Mutating a nanobody against a Burkholderia ubonensis Topo IA-type domain protein

The target is the Topo IA-type catalytic domain-containing protein from Burkholderia ubonensis.

Target sequence: MCNSEPRLAHTLFSIQREAAVRFRYDPAATLADLHVLYERGLVSYPRTECGYLPDDQFKAAGKLVKALRGVVRVEGAQSFTVNHKFKGPAWNDARVYEHHGISPTPAGTLALVGLSDAQVNLYLLVCEAFLKLFEAPPS

Starting nanobody (VHH), numbered sequentially rather than by an antibody scheme: QVQLVESGGGLVQAGGSLRLSCAASGSVSGFKSMGWYRQAPGKQRELVAAILRQGVIVYADSVKGRFTLSRDNAKNTVYLQMNSLKPEDTAVYYCNVLLSRDYWGQGTQVTVSS

Here is the predicted structure of the unmutated complex.
Amino acid sequence: MCNSEPRLAHTLFSIQREAAVRFRYDPAATLADLHVLYERGLVSYPRTECGYLPDDQFKAAGKLVKALRGVVRVEGAQSFTVNHKFKGPAWNDARVYEHHGISPTPAGTLALVGLSDAQVNLYLLVCEAFLKLFEAPPS
Amino acid sequence: QVQLVESGGGLVQAGGSLRLSCAASGSVSGFKSMGWYRQAPGKQRELVAAILRQGVIVYADSVKGRFTLSRDNAKNTVYLQMNSLKPEDTAVYYCNVLLSRDYWGQGTQVTVSS
Repeated sequence: MCNSEPRLAHTLFSIQREAAVRFRYDPAATLADLHVLYERGLVSYPRTECGYLPDDQFKAAGKLVKALRGVVRVEGAQSFTVNHKFKGPAWNDARVYEHHGISPTPAGTLALVGLSDAQVNLYLLVCEAFLKLFEAPPS
Repeated sequence: QVQLVESGGGLVQAGGSLRLSCAASGSVSGFKSMGWYRQAPGKQRELVAAILRQGVIVYADSVKGRFTLSRDNAKNTVYLQMNSLKPEDTAVYYCNVLLSRDYWGQGTQVTVSS
């Protein structure tokens, strides 16, 4: 029962680790690029230690998932079933401390054009983790 | 050096369709983005659709659901399928490839009559 860790949105630490493993990005550079994404309105505030999300954001998140699937083609996301009505364990007010997990915003993705490869890759890592929150367990 | 050759523009009635093609000569293997911009008389050039190196396809809100961008990697060719065309889609459409700098095609006129 308690043997698996819940799927969560990224914390600063988790995205820095994933970016280092997947792309060999320096953690300080990752933080700087996440701030660019935040200032462009593409992601939520990145200096967070929490991967949990407020319960009251779930309905808006489902609409965001549908919009992202229509615009963003993330290779890994094509390999799992997204159910925008699936409320997994990441949606938990009691676990949110100061700042919630890093999420994509509903802002238009046209702001991605002209950004560096590192900035686009980090945005896609945020989206990947977010979309995976809506992967329902197999029946 | 990269040269871009566009084709497929023309005159079409509202509700009709056109398919734009852009063939690139030279290597685009290091591209950051490839896509289409348009410019109507008296307006600034605006992005219509682009594919990023990472495979993200982005559309302007005004064309979402009506236009489809695709790419043939083997032929260095980018296509824009334009369906349900409206008079406000009338513009010169420019192919763009961003590498170390922007490369632009000559532009192809699209005119949508009511």

All structures and outcomes here are computed, so a prediction, not an assay, decides how each mutant fares.

The first mutant has tyrosine in place of Arg53 and glutamate in place of Ile57, both in the binder's CDR2. Arg53 forms a salt bridge with the target's Asp117, and Ile57 rests against the target's Arg73. The predicted interface is likely worse than that of the starting sequence, which remains the working design. The mutant has no reliable placement on the target, so its contacts cannot be read. Losing the positive charge opposite Asp117 is a plausible cost, although either mutation could be responsible.

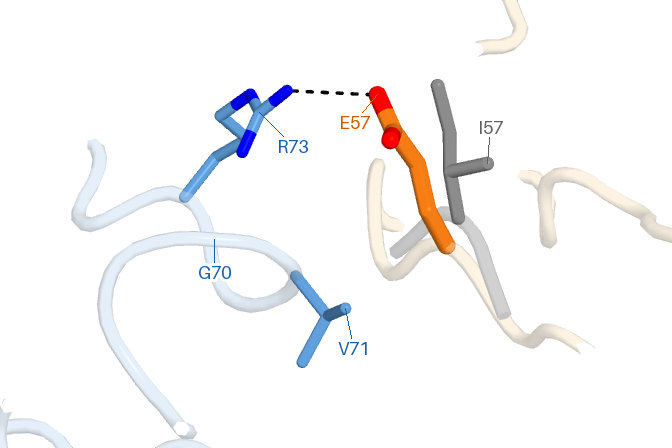
Glutamate in place of Ile57 near the target's Gly70, Val71 and Arg73, with the old side chain gray, the new one orange and target residues blue. The close-ups each come from a single predicted structure, whose polar contacts are dashed; the text goes by what most predictions agree on, which may be fewer bonds.

The next mutant puts phenylalanine in place of Leu52 and tryptophan in place of Arg53. In the working design, Leu52 lies against the target's Val120, while Arg53 pairs with the target's Asp117. These CDR2 mutations are predicted to be highly detrimental to binding, and neither is kept. No dependable bound arrangement emerges. Two adjacent aromatic side chains may crowd the target helix that carries both partners, and tryptophan cannot replace the salt bridge.

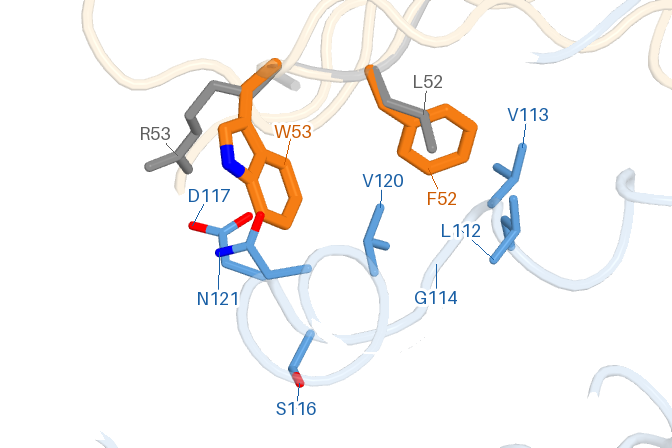
Phenylalanine in place of Leu52 and tryptophan in place of Arg53, overlaid on the working design's pose near the target's Leu112, Val113, Asp117 and Val120.

Further along CDR2, tyrosine goes in place of Gly55 and isoleucine in place of Val58. Gly55 only grazes the target's Arg73, whereas Val58 sits against the target's Thr109 and Leu110. The prediction is a setback, and the pair is dropped. How this mutant would sit on the target is uncertain. Glycine may allow a loop shape that tyrosine resists, or isoleucine may be too large for its site, but the two effects cannot be separated.

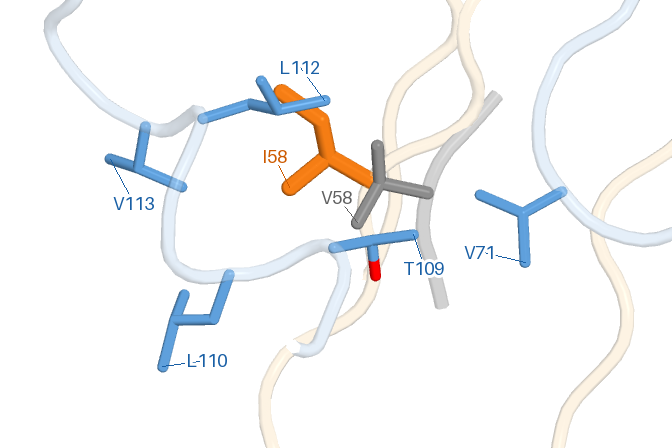
Isoleucine in place of Val58, with the target's Val71, Thr109, Leu110, Leu112 and Val113.

Another CDR2 mutant has isoleucine in place of Leu52 and methionine in place of Val56. Leu52 touches the target's Val120, and Val56 meets the target's Val72 and Leu124. Swapping in the pair is expected to leave the nanobody a weaker binder, so the working design stands. There is no trustworthy pose to inspect. Both mutations preserve hydrophobic character, which suggests that side-chain shape also matters at one or both positions.

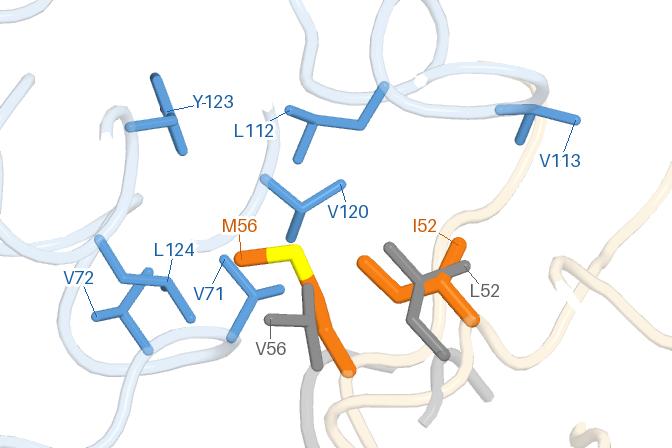
Isoleucine in place of Leu52 and methionine in place of Val56, with target residues including Val72, Leu112, Val120 and Leu124.

Next comes threonine in place of Val58, the CDR2 residue that leans on the target's Thr109 and Leu110. The computed interface is likely better than that of the working design, and the mutation is carried forward. Thr58 stays against both residues and adds hydrogen bonds to Thr109 and to the backbone of Thr109 and Leu110. Elsewhere, the binder's Ile57 loses its contact with the target's Arg73. Threonine has nearly the shape of valine, with a hydroxyl replacing one methyl group, so it probably preserves the fit while satisfying polar groups that valine cannot.

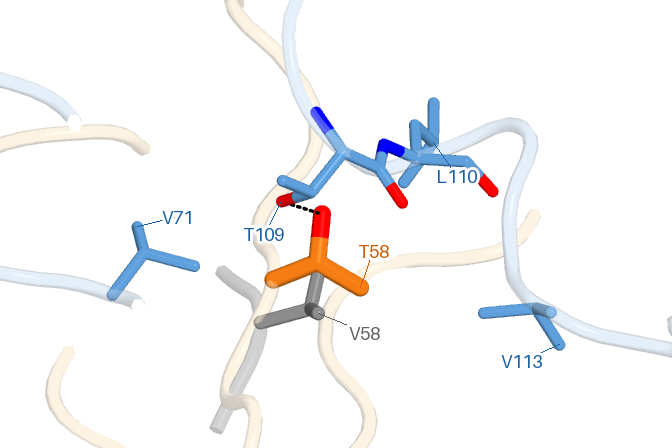
Threonine in place of Val58, with the target's Val71, Thr109, Leu110 and Val113.

The following mutant adds asparagine in place of Gly30 in CDR1 and histidine in place of Tyr59 in CDR2. Gly30 has no consistent contact with the target, and Tyr59 merely brushes the target's Leu110. Applied to this binder, the pair is predicted to be beneficial for binding, and both mutations join the working design. Asn30 still has no lasting partner on the target, and His59 touches Leu110 just as lightly. The contacts do not explain the gain, and neither mutation can be credited alone.

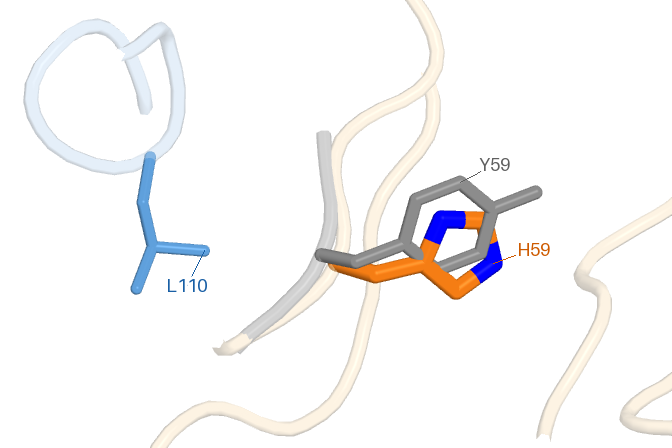
Histidine in place of Tyr59, beside the target's Leu110.

Now isoleucine goes in place of Ser33 in CDR1, with asparagine in place of Leu52 in CDR2. Ser33 scarcely reaches the target's Val113, while Leu52 in this working design nestles among the target's Leu112, Val113 and Val120. The predicted result is a large setback, and both mutations are discarded. No convincing pose is found. Asparagine would put a polar amide against three hydrophobic side chains, a likely penalty, though the added bulk at position 33 may contribute.

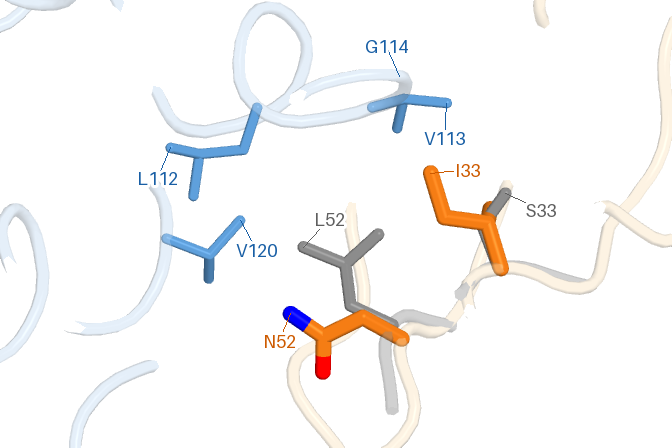
Isoleucine in place of Ser33 and asparagine in place of Leu52, overlaid on the working design's pose near the target's Leu112, Val113, Gly114 and Val120.

The next mutation is leucine in place of Thr58. The threonine fits against the target's Thr109 and Leu110, forming hydrogen bonds with the former and with the backbone of the latter. Swapping in leucine is expected to weaken binding, so Thr58 stays. Leu58 contacts the target's Thr109 and Leu112, but the hydrogen bonds and the close contact with Leu110 are gone. A longer hydrophobic side chain apparently does not make up for those losses.

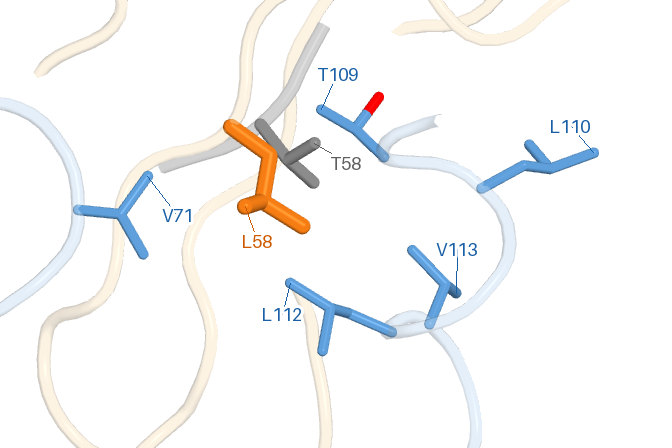
Leucine in place of Thr58, with the target's Val71, Thr109, Leu110, Leu112 and Val113.

In CDR1, methionine goes in place of Ser33, which has only a glancing contact with the target's Val113. The modelled interface is likely about equal to that of the working design, and serine is retained. Met33 does settle against Val113, and other contacts shift. The binder's Val56 gains the target's Leu112, while its Ile57 gains the target's Val71 and a backbone hydrogen bond to the target's Thr109. In exchange, the binder's Leu47 and Thr58 lose their packing against the target's Leu110, and its Leu52 loses Val113. The gains and losses seem to cancel, which is a reason to look beyond the mutated residue when judging a new contact.

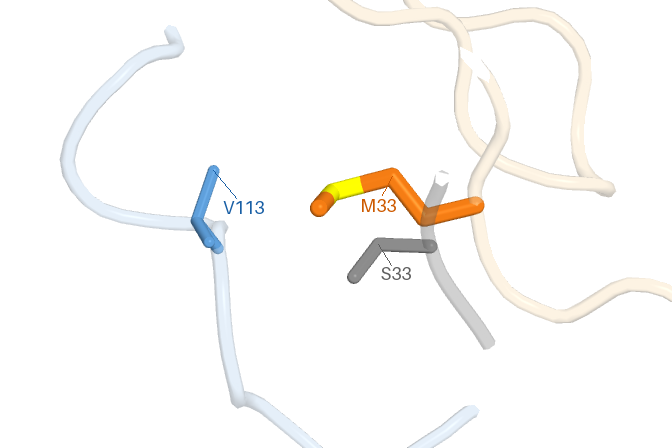
Methionine in place of Ser33, beside the target's Val113.

Back in CDR2, a mutant combines tyrosine in place of Arg53 with phenylalanine in place of Thr58. Arg53 supplies the salt bridge to the target's Asp117, and Thr58 the hydrogen bonds to the target's Thr109 and Leu110. Together the mutations are predicted to be severely detrimental to binding, and they are not adopted. The mutant cannot be placed on the target with confidence. Putting bulky rings at two polar attachment points probably disrupts both, though the share of each is unknown.

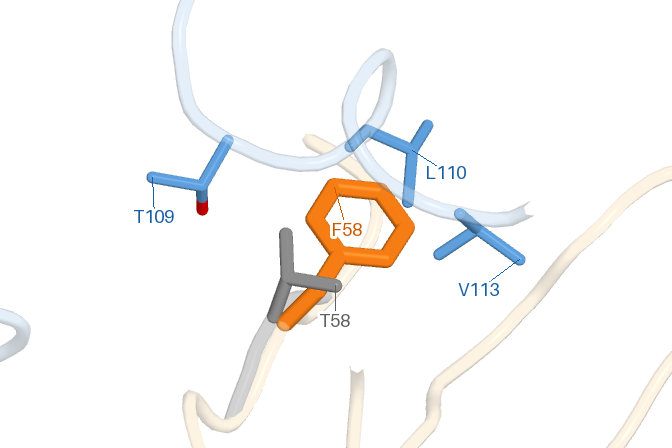
Phenylalanine in place of Thr58, overlaid on the working design's pose near the target's Thr109, Leu110 and Val113.

The next mutant carries only tryptophan in place of Arg53, the binder's partner for the target's Asp117. In the prediction this is a major setback, and arginine stays. Although no reliable contacts are available, the result shows that this mutation is damaging without any change at the binder's Leu52. The likely cause is the lost charge pair, perhaps compounded by a rigid ring that fits poorly where a flexible chain lay.

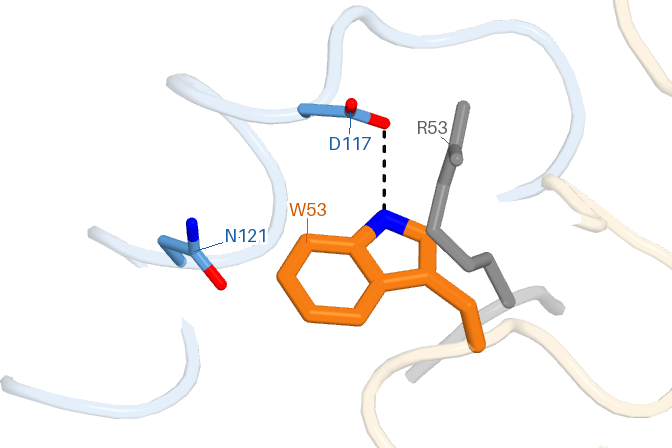
Tryptophan in place of Arg53, with the target's Asp117 and Asn121.

Valine in place of Thr58 returns this CDR2 position to its starting residue, replacing the side chain that both touches and hydrogen-bonds with the target's Thr109 and Leu110. The swap is expected to leave the nanobody a weaker binder, and the working design keeps threonine. Val58 still lies against both target residues but makes no hydrogen bonds to them. With size and packing partners nearly unchanged, this comparison points to the hydroxyl as the source of threonine's advantage.

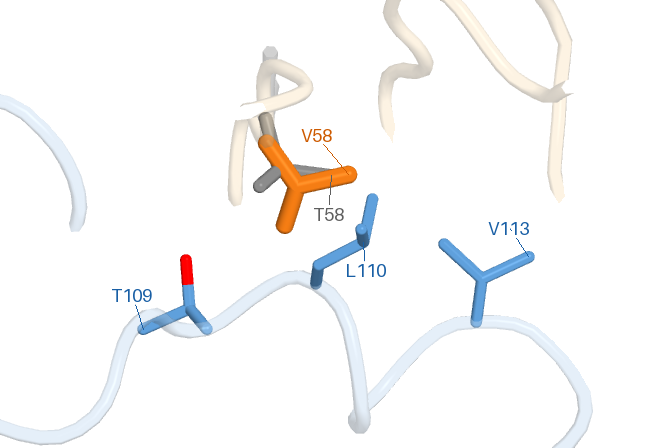
Valine in place of Thr58, with the target's Thr109, Leu110 and Val113.

Another single mutation puts serine in place of Arg53, whose charged tip pairs with the target's Asp117. The predicted interface is likely worse than that of the working design, so the mutation is set aside. Ser53 hardly reaches Asp117, and the salt bridge disappears. Because serine is too small to be a likely source of crowding, the loss suggests that arginine's charge and length matter in themselves. The larger drop with tryptophan may reflect an added cost of bulk.

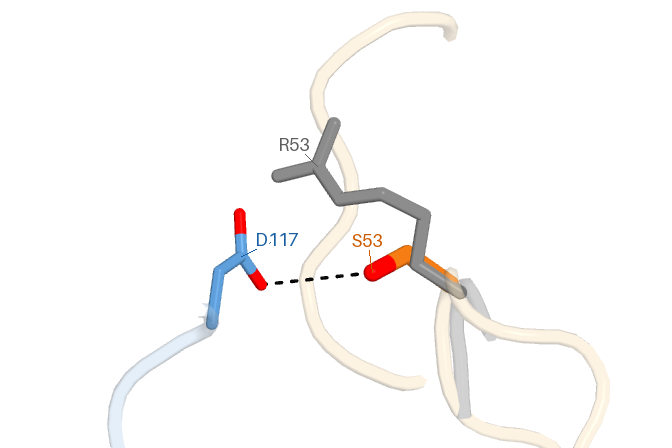
Serine in place of Arg53, beside the target's Asp117.

In CDR3, glutamate goes in place of Leu98, which only skims the target's Gly114. Applied to this binder, the mutation is predicted to be beneficial for binding, and it enters the working design. Glu98 has the same faint contact with Gly114 and gains no salt bridge or hydrogen bond to the target, so the contacts leave the improvement unexplained. A charged side chain might suit a watery interface edge better than leucine does, but that is conjecture.

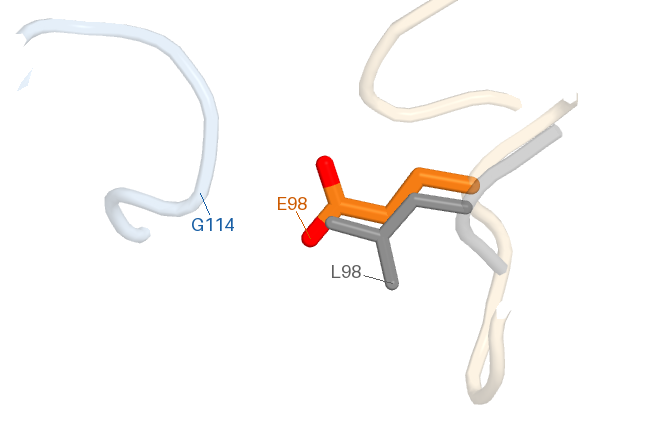
Glutamate in place of Leu98, beside the target's Gly114.

In CDR1, asparagine goes in place of Lys32, which lightly touches the target's Leu115 and Asp117. The computed outcome is a setback, and lysine is kept. Asn32 retains a marginal contact with Asp117 and no longer reaches Leu115. Lysine's positive charge may help near Asp117 even without a direct salt bridge, though such slight contacts make the explanation tentative.

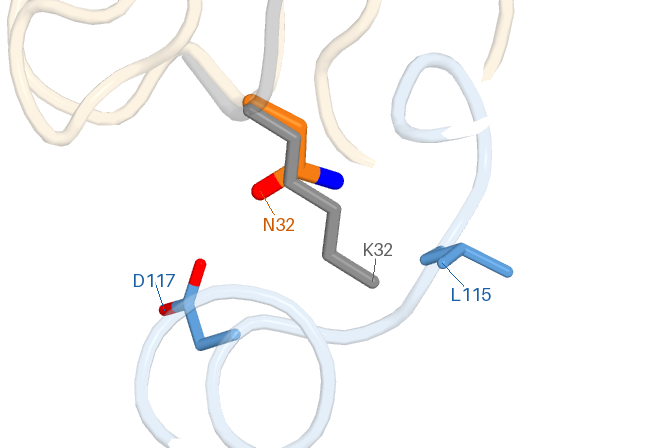
Asparagine in place of Lys32, with the target's Leu115 and Asp117.

The best design overall has asparagine in place of Gly30, threonine in place of Val58, histidine in place of Tyr59 and glutamate in place of Leu98. It is predicted to be far better than the starting nanobody, and its interface is modelled with moderate confidence.

Final sequence: QVQLVESGGGLVQAGGSLRLSCAASGSVSNFKSMGWYRQAPGKQRELVAAILRQGVITHADSVKGRFTLSRDNAKNTVYLQMNSLKPEDTAVYYCNVELSRDYWGQGTQVTVSS

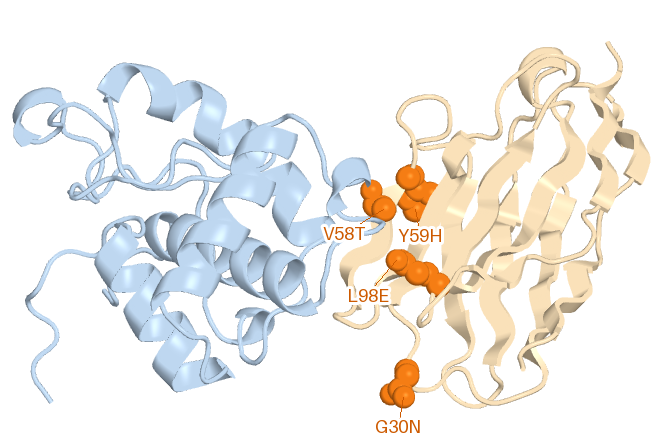
The whole final complex, with the target pale blue, the binder pale orange and the side chains that differ from the start shown as orange spheres.

Against this target, the predictions favor an interface carried mainly by CDR2, with hydrophobic packing between two polar attachment points. One is arginine at binder position 53, long and positively charged, opposite the target's Asp117. The other is threonine at position 58, compact and able to hydrogen-bond with the target's Thr109 and the backbone of Leu110. Between them, the binder's Leu52 covers the target's Leu112, Val113 and Val120, and its Val56 meets the target's Leu124. Two binder residues that are never mutated also take part: Gln54 hydrogen-bonds to Asp117 and lies against Val120 and Leu124, while framework Leu47 rests on Leu110 and Val113.

Around that core, the predictions favor a binder with Lys32, Glu98 and the pair Asn30 and His59, although direct contacts say little about why. Methionine at position 33 brings no net gain. The predictions argue against uncharged replacements for Arg53, especially tryptophan, and against purely hydrophobic side chains at position 58. Every mutant that alters the binder's Leu52, Gly55, Val56 or Ile57 also fares worse, but each carries two mutations, so keeping those residues is a cautious choice rather than an established requirement.